The starting design is a 66-residue minibinder that lays two helices and their connecting loop against a thioredoxin domain-containing protein.

Target sequence: MTQTRRQFLKTTALATAAFCLAGSSLALAQTVDQDELVKPGPLGDKILGDENAPVTIVEYASMTCGHCANFHKRTYPELKADYIDTGKVRFIFREFPLDPVAAGAFMLARCAPADKYFEIVDIMFEQQRTWAFTDNPYQSMLDFSKQIGFTKESFEECLGNQGLLDAIDAVKNRGASEFGVNSTPTFFINGEKHSGALSIEEMGKLIDANL

Starting design: EKMTFKELRKILIEELFKAAAKAFKKFDPYNDPDDPDDPFYQYSDDFLEAFKELLRAYKELEKLEQ

Modelled complex:
Amino acid sequence: MTQTRRQFLKTTALATAAFCLAGSSLALAQTVDQDELVKPGPLGDKILGDENAPVTIVEYASMTCGHCANFHKRTYPELKADYIDTGKVRFIFREFPLDPVAAGAFMLARCAPADKYFEIVDIMFEQQRTWAFTDNPYQSMLDFSKQIGFTKESFEECLGNQGLLDAIDAVKNRGASEFGVNSTPTFFINGEKHSGALSIEEMGKLIDANL
Amino acid sequence: EKMTFKELRKILIEELFKAAAKAFKKFDPYNDPDDPDDPFYQYSDDFLEAFKELLRAYKELEKLEQ
Repeated sequence: MTQTRRQFLKTTALATAAFCLAGSSLALAQTVDQDELVKPGPLGDKILGDENAPVTIVEYASMTCGHCANFHKRTYPELKADYIDTGKVRFIFREFPLDPVAAGAFMLARCAPADKYFEIVDIMFEQQRTWAFTDNPYQSMLDFSKQIGFTKESFEECLGNQGLLDAIDAVKNRGASEFGVNSTPTFFINGEKHSGALSIEEMGKLIDANL
Repeated sequence: EKMTFKELRKILIEELFKAAAKAFKKFDPYNDPDDPDDPFYQYSDDFLEAFKELLRAYKELEKLEQ
């Protein structure tokens, strides 16, 4: 695989003149296929905003990632109020657990009623330090989960759900293998990849360029 | 009864989460999202695979319990 990428670069010397004439196709090669990107995984996508919005943003995030929590604290509220809720942006949130605690958090969010998913994700990021960064995350997640409607029994059954974990892992693996996601948060804005916790200024500039 | 395997599953998940959290605290929680050489990503993938194998093994033990 690494050798294939090196060989591709070495053989493009003769095709460089053709690439100069097809510069727009090289720019499209840096952009993932939007139609493939928006196809849902086995659990379906978690989506906000108008289905027909001119801009689609896909976020790959991990629930234990501090940069993801910072984005959801500092940028996401204005993104939602000024772009998602106004019909400019369709927002798709995708699970990219970097560790089993994050996978467990996503499992809890999926086990809860579907219409509570984004509310739960917001609370999980807001209170991240209280459940993720403790000496016993299992117990702190259990305690946290009671606030969002879990019992000890439903928590244990949710975290023991092999099919759910496999499905969340499939979302992650598709992001990595098909779209080149290797870090969180990663955003695709109309298929263009942007890594890192974008500020509202950076995000707004990218959205406005696509309106 | 089935409580024995279910209770073992709970204990193993709890210990896995503790091990992952200990590894996570060892690495900066604000990891550079673009640095795949950060050791946290390697440990994270290993722990996630362990979680999947744990739940798969429990499912197989449940089938054999009869």

The binder's first helix sets Phe17 among the target's Pro100, Val101, Pro137, Tyr138, Met141 and Leu159. Its second helix runs from target Leu98 toward Gln162, and its loop reaches target Gly66, His67 and Ser183. Salt bridges flank the nonpolar center. All structures and binding effects described here come from computation, not laboratory measurement.

## Design 1: Phe17Tyr, Lys52Arg

The starting design is the first baseline. Phe17Tyr adds a hydroxyl within the target's nonpolar patch, and Lys52Arg alters the salt-bridge partner of target Asp169. With both tried, predicted binding drops sharply. No reliable pose emerges. Burying an unpaired hydroxyl may be costly, although Arg52 could also contribute.

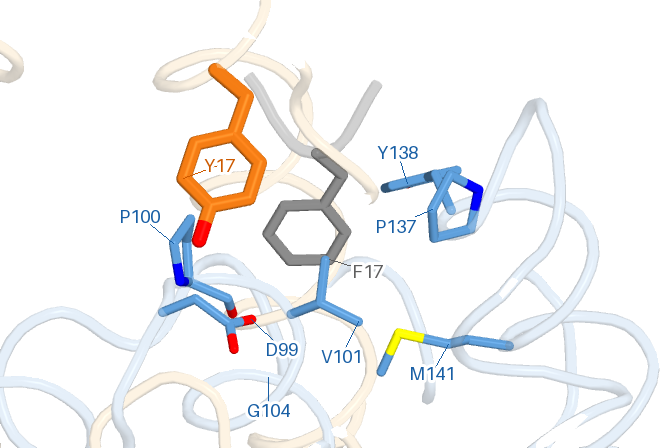
Phe17Tyr laid onto the baseline pose near target Pro100, Val101 and Tyr138, with the old side chain gray, the new one orange and target residues blue. These views use one predicted model apiece and draw its polar contacts as dashes; the description keeps to bonds found in a majority of the models.

## Design 2: Lys10Arg, Phe17Leu, Phe40Ala

Binder Lys10 rests on target Tyr138, Phe17 on the nonpolar patch and Phe40 on target Leu98. When these substitutions are introduced, the modelled complex is weaker. Arg10 still meets Tyr138, but Leu17 loses Pro137, Met141 and Leu159, and Ala40 only grazes Leu98. Reduced nonpolar burial is a likely cause.

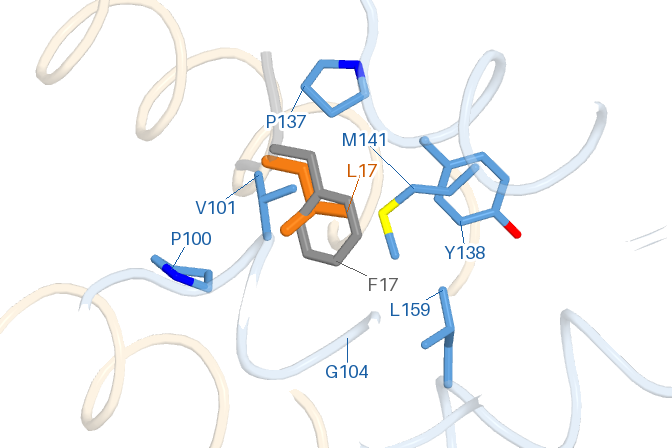
Phe17Leu beside target Pro100, Val101, Tyr138 and Met141.

## Design 3: Ile13Met, Phe17Tyr, Ser44Tyr

Alongside Phe17, this design replaces Ile13, which lies against target Tyr138, and Ser44, which hydrogen-bonds to the backbone of target Leu98. With these in place, the target is predicted to be engaged far worse than by the baseline. The placement is uncertain. Tyr17 again falls under suspicion, though Tyr44 might also crowd the target.

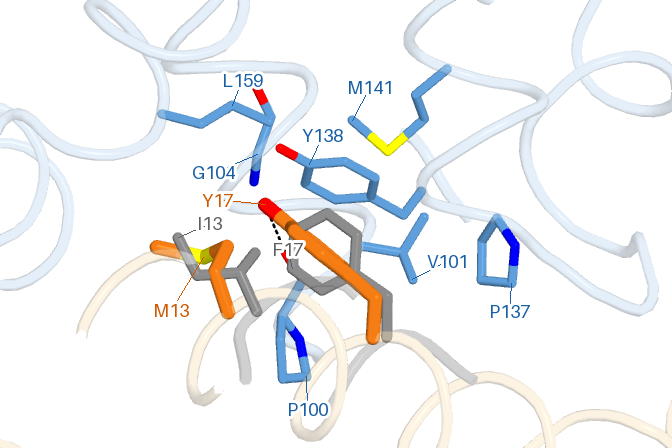
Phe17Tyr and Ile13Met near target Pro100, Tyr138 and Leu159.

## Design 4: Leu16Tyr, Lys18Asn

Binder Leu16 touches target Pro100, and Lys18 lies along target Asn136. When both substitutions enter the baseline, computed binding is greatly weakened, and the binder finds no dependable position. Tyrosine may be too bulky beside Pro100, and asparagine suits a helix less well than lysine.

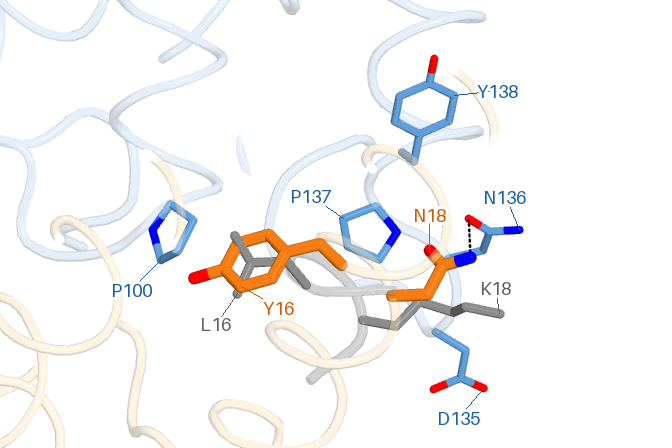
Leu16Tyr and Lys18Asn near target Pro100 and Asn136.

## Design 5: Tyr41His, Leu55Trp

Binder Tyr41 leans on target Leu98, while Leu55 nestles against target Gly160, Gln162 and Leu165. With this pair tried, binding falls steeply in the model. No trustworthy pose remains, but an indole close to the backbone at Gly160 could plausibly push the helix away.

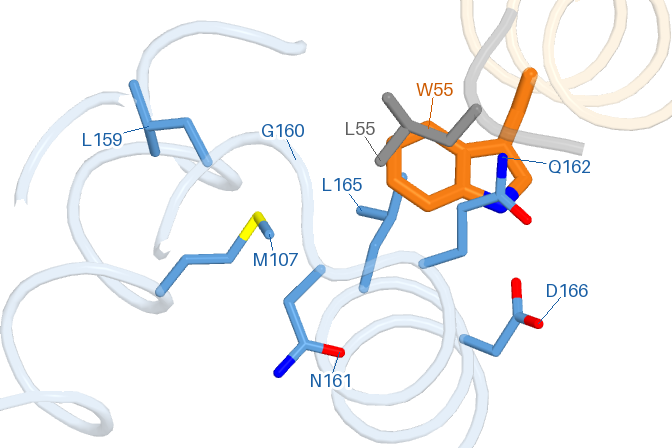
Leu55Trp beside target Gly160, Gln162 and Leu165.

## Design 6: Glu14Trp, Pro29Ser

Binder Glu14 hydrogen-bonds to target Asn136 and touches Tyr138; Pro29 brushes target Gly66 and Phe133. When both are replaced, the predicted complex is much weaker and its arrangement unclear. Tryptophan brings bulk to a polar contact, while serine may loosen the loop.

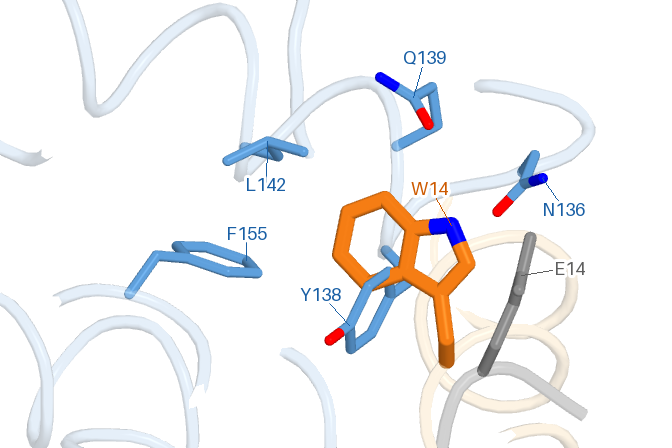
Glu14Trp laid onto the baseline pose near target Asn136 and Tyr138.

## Design 7: Lys6Asn, Phe17Val

Lys6Asn removes the charge paired with target Glu157, and Phe17Val shrinks the side chain in the nonpolar patch. With these in place, modelled engagement is far poorer than the baseline's, without a credible pose. Valine probably cannot span the patch, and the missing charge may add to the cost.

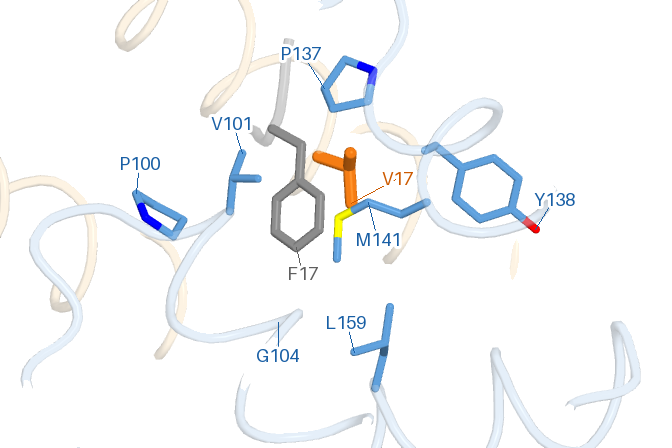
Phe17Val near target Pro100, Val101, Tyr138 and Met141.

## Design 8: Phe40Leu, Arg56Met

Binder Phe40 contacts target Leu98, and Arg56 pairs with target Asp166. When these substitutions are made, predicted binding is weakened. Leu40 makes no lasting contact, and Met56 merely skims Gln162. Binder Tyr30 gains target Gln128 and Arg129, but Tyr41 leaves Leu98, and the bridges from Lys6 and Arg9 to Glu157 disappear. Such scattered changes suggest a shifted binder, with neither substitution singled out.

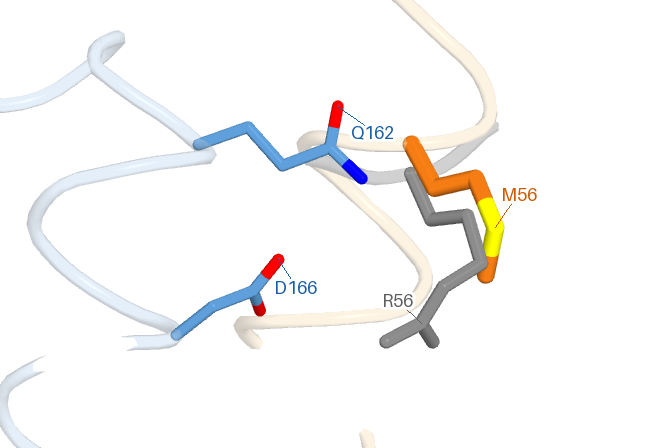
Arg56Met near target Gln162 and Asp166.

## Design 9: Arg9His, Lys18Leu

Binder Arg9 bridges to target Glu157 and touches Gly160, while Lys18 flanks target Asn136. With both substitutions tried, computed binding drops heavily, and no pose is convincing. Short, mostly neutral histidine may replace arginine poorly, and leucine offers Asn136 no polar partner.

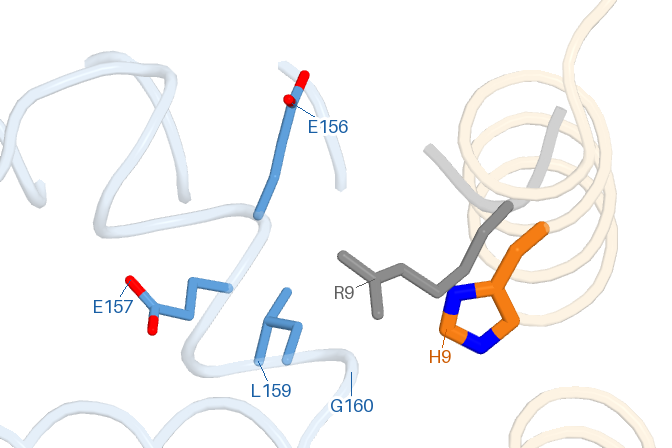
Arg9His near target Glu157 and Gly160.

## Design 10: Ile13Glu, Phe24Tyr

Binder Ile13 covers target Tyr138, whereas Phe24 only just reaches target Thr64 and Asp99. When these are substituted, the complex is predicted to be far weaker. The binder's position is unresolved. A carboxylate against Tyr138 seems the likelier liability, since it would be partly stripped of water.

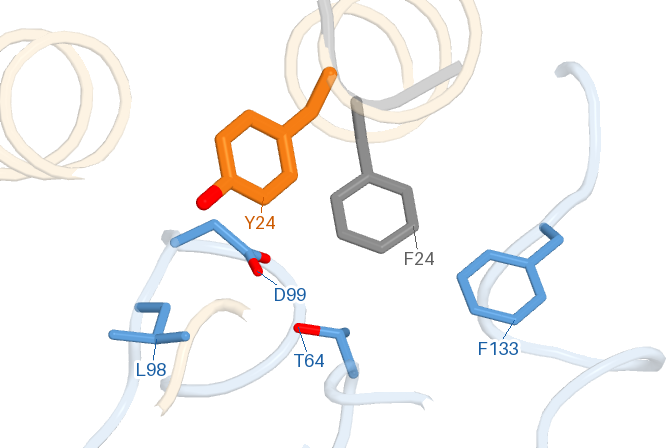
Phe24Tyr laid onto the baseline pose near target Thr64, Asp99 and Phe133.

## Design 11: Ala20Leu, Tyr30Asn

Binder Ala20 sits against target Pro100. Tyr30 rests on target Gly66 and makes a backbone hydrogen bond with His67. With the substitutions in place, the model engages the target far worse and yields no firm pose. Leucine may overfill the space at Pro100, while asparagine gives up the ring's broad surface.

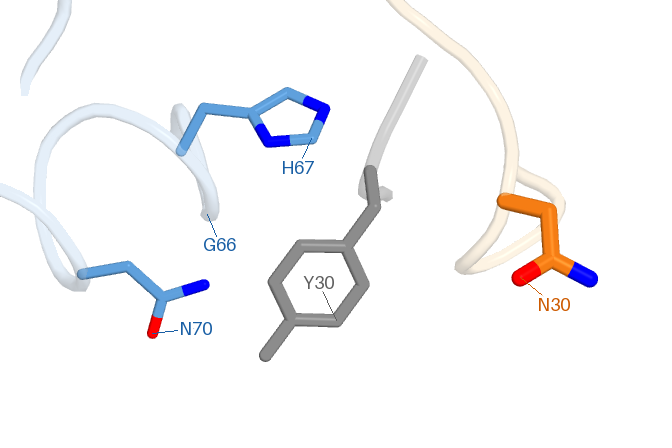
Tyr30Asn laid onto the baseline pose near target Gly66, His67 and Asn70.

## Design 12: Pro29Asn, Ser44Phe

Binder Pro29 lightly touches target Gly66 and Phe133, and Ser44 lies against target Leu98 and Asp99. When both substitutions join the baseline, predicted binding is severely weakened, leaving the pose in doubt. As with Tyr44, a rigid ring may not fit, although losing proline's restraint on the loop could equally matter.

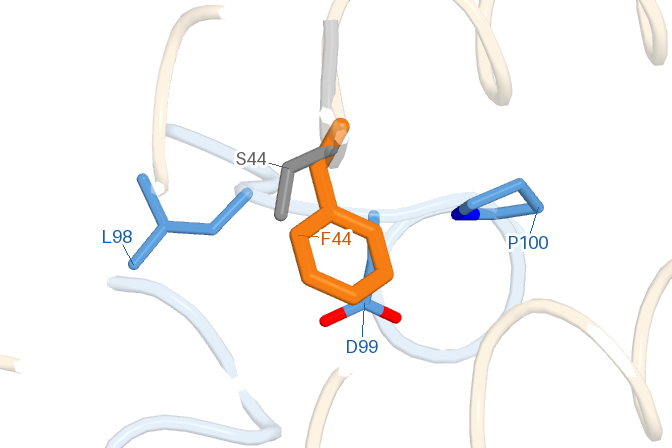
Ser44Phe beside target Leu98, Asp99 and Pro100.

## Design 13: Lys6Val, Asn31Asp

Binder Lys6 pairs with target Glu157, and Asn31 grazes target His67. With this combination tried, modelled binding drops markedly, and no reliable complex forms. Both substitutions make the binder more negative, which may be unfavorable against this largely acidic face.

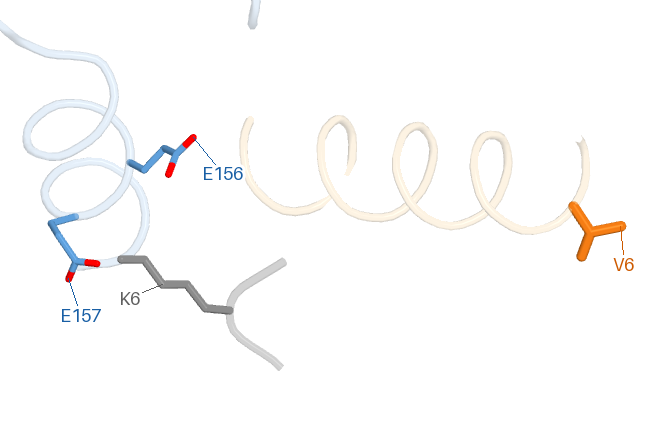
Lys6Val laid onto the baseline pose near target Glu156 and Glu157.

## Design 14: Asp34Gly, Arg56Lys

Binder Asp34 hydrogen-bonds to target Ser183, and Arg56 bridges to target Asp166. When these are replaced, the predicted complex is tighter, and this design becomes the baseline. Neither interaction survives, so the Asp166 bridge appears dispensable. Instead, binder Pro29 gains a backbone hydrogen bond with target Gly66, and Tyr41 leaves Leu98 to bond with the backbone of target Asn182. Glycine may let the loop settle differently, though its effect is not isolated.

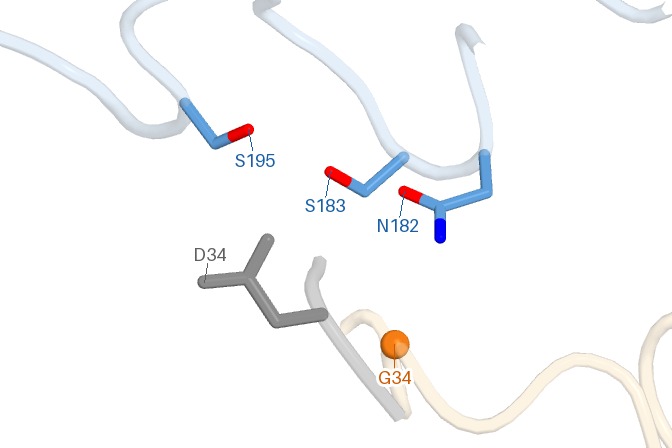
Asp34Gly near target Asn182 and Ser183.

## Design 15: Leu8Gln, Ser44Leu, Phe47Leu

Binder Leu8 has no persistent target contact, Ser44 bonds to the backbone of target Leu98, and Phe47 touches target Pro100. With all three substitutions in place, the target is predicted to be engaged far better, and they are carried forward.

Gln8 stays off the interface, Leu44 rests on Asp99, and Leu47 keeps Pro100. Binder Phe24 now packs against target Thr64, Val101 and Phe133. The Ser44 hydrogen bond, the Arg9 salt bridge, the Tyr30 bond to His67 and the Phe40 contact with Leu98 are lost. Enlarging position 44 while trimming position 47 may seat the helices more snugly, but no substitution can be credited alone.

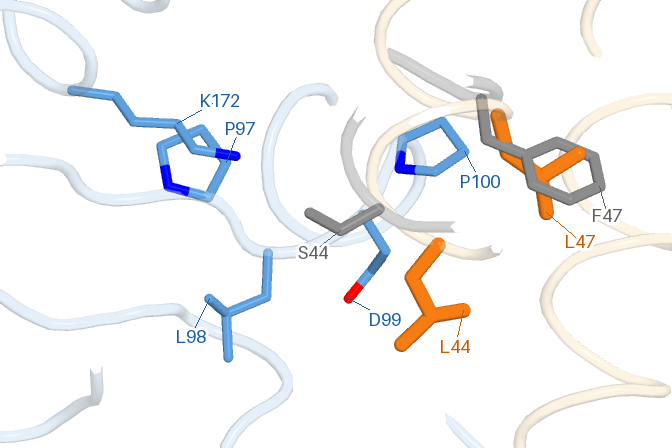
Ser44Leu and Phe47Leu beside target Leu98, Asp99 and Pro100.

## Design 16: Ile13Leu, Phe24Tyr, Tyr30Phe

Binder Ile13 touches target Tyr138, Phe24 packs around target Thr64 and Phe133, and Tyr30 now hydrogen-bonds to target Gln128. When these substitutions enter the baseline, predicted binding is essentially unchanged, and they are not retained. Leu13 keeps Tyr138, and Tyr24 hydrogen-bonds to Thr64 and Asp99. Phe30 loses Gln128 and Asn70, while binder Glu14 parts from target Asn136. Gains and losses probably offset each other.

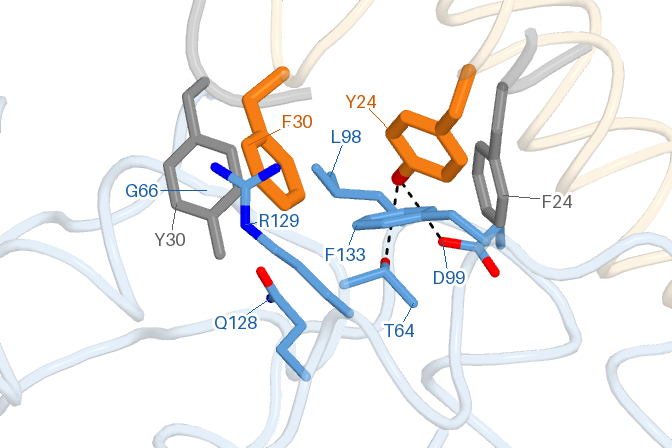
Phe24Tyr and Tyr30Phe near target Thr64, Asp99, Gln128 and Arg129.

## What the target asks of a binder

Design 15 is the best overall, with a confidently modelled interface and much stronger predicted binding than the start. It carries Leu8Gln, Asp34Gly, Ser44Leu, Phe47Leu and Arg56Lys.

Final design: EKMTFKEQRKILIEELFKAAAKAFKKFDPYNDPGDPDDPFYQYLDDLLEAFKELLKAYKELEKLEQ

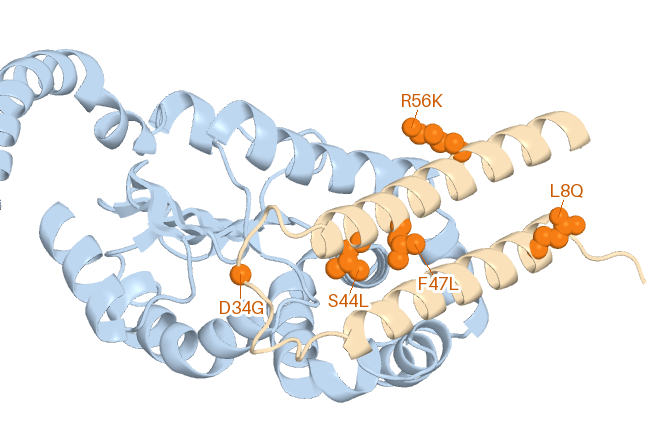
The final complex, with the target pale blue, the binder pale orange and side chains differing from the start as orange spheres.

The predictions favor a nonpolar center fitted around target Pro100. Binder Phe17 and Phe51 provide broad coverage, supported by small Ala20, aliphatic residues at 13 and 16, and leucines at 44, 47, 48 and 55. Aromatic rings at 24 and 30 extend the interface toward target Phe133 and Arg129, and the loop is favored with Pro29 and Gly34. At the rim, binder Lys6, Lys25 and Lys52 pair with target Glu157, Asp135 and Asp169, while binder Asp45 meets target Lys172.

Because substitutions always come in groups, the cautions are inferences. The predictions argue against shrinking Phe17 or adding a hydroxyl to it, placing a carboxylate at 13, removing the charge at 6, and crowding positions 16, 20, 44 or 55. Some peripheral hydrogen bonds and salt bridges appear expendable when the center packs well.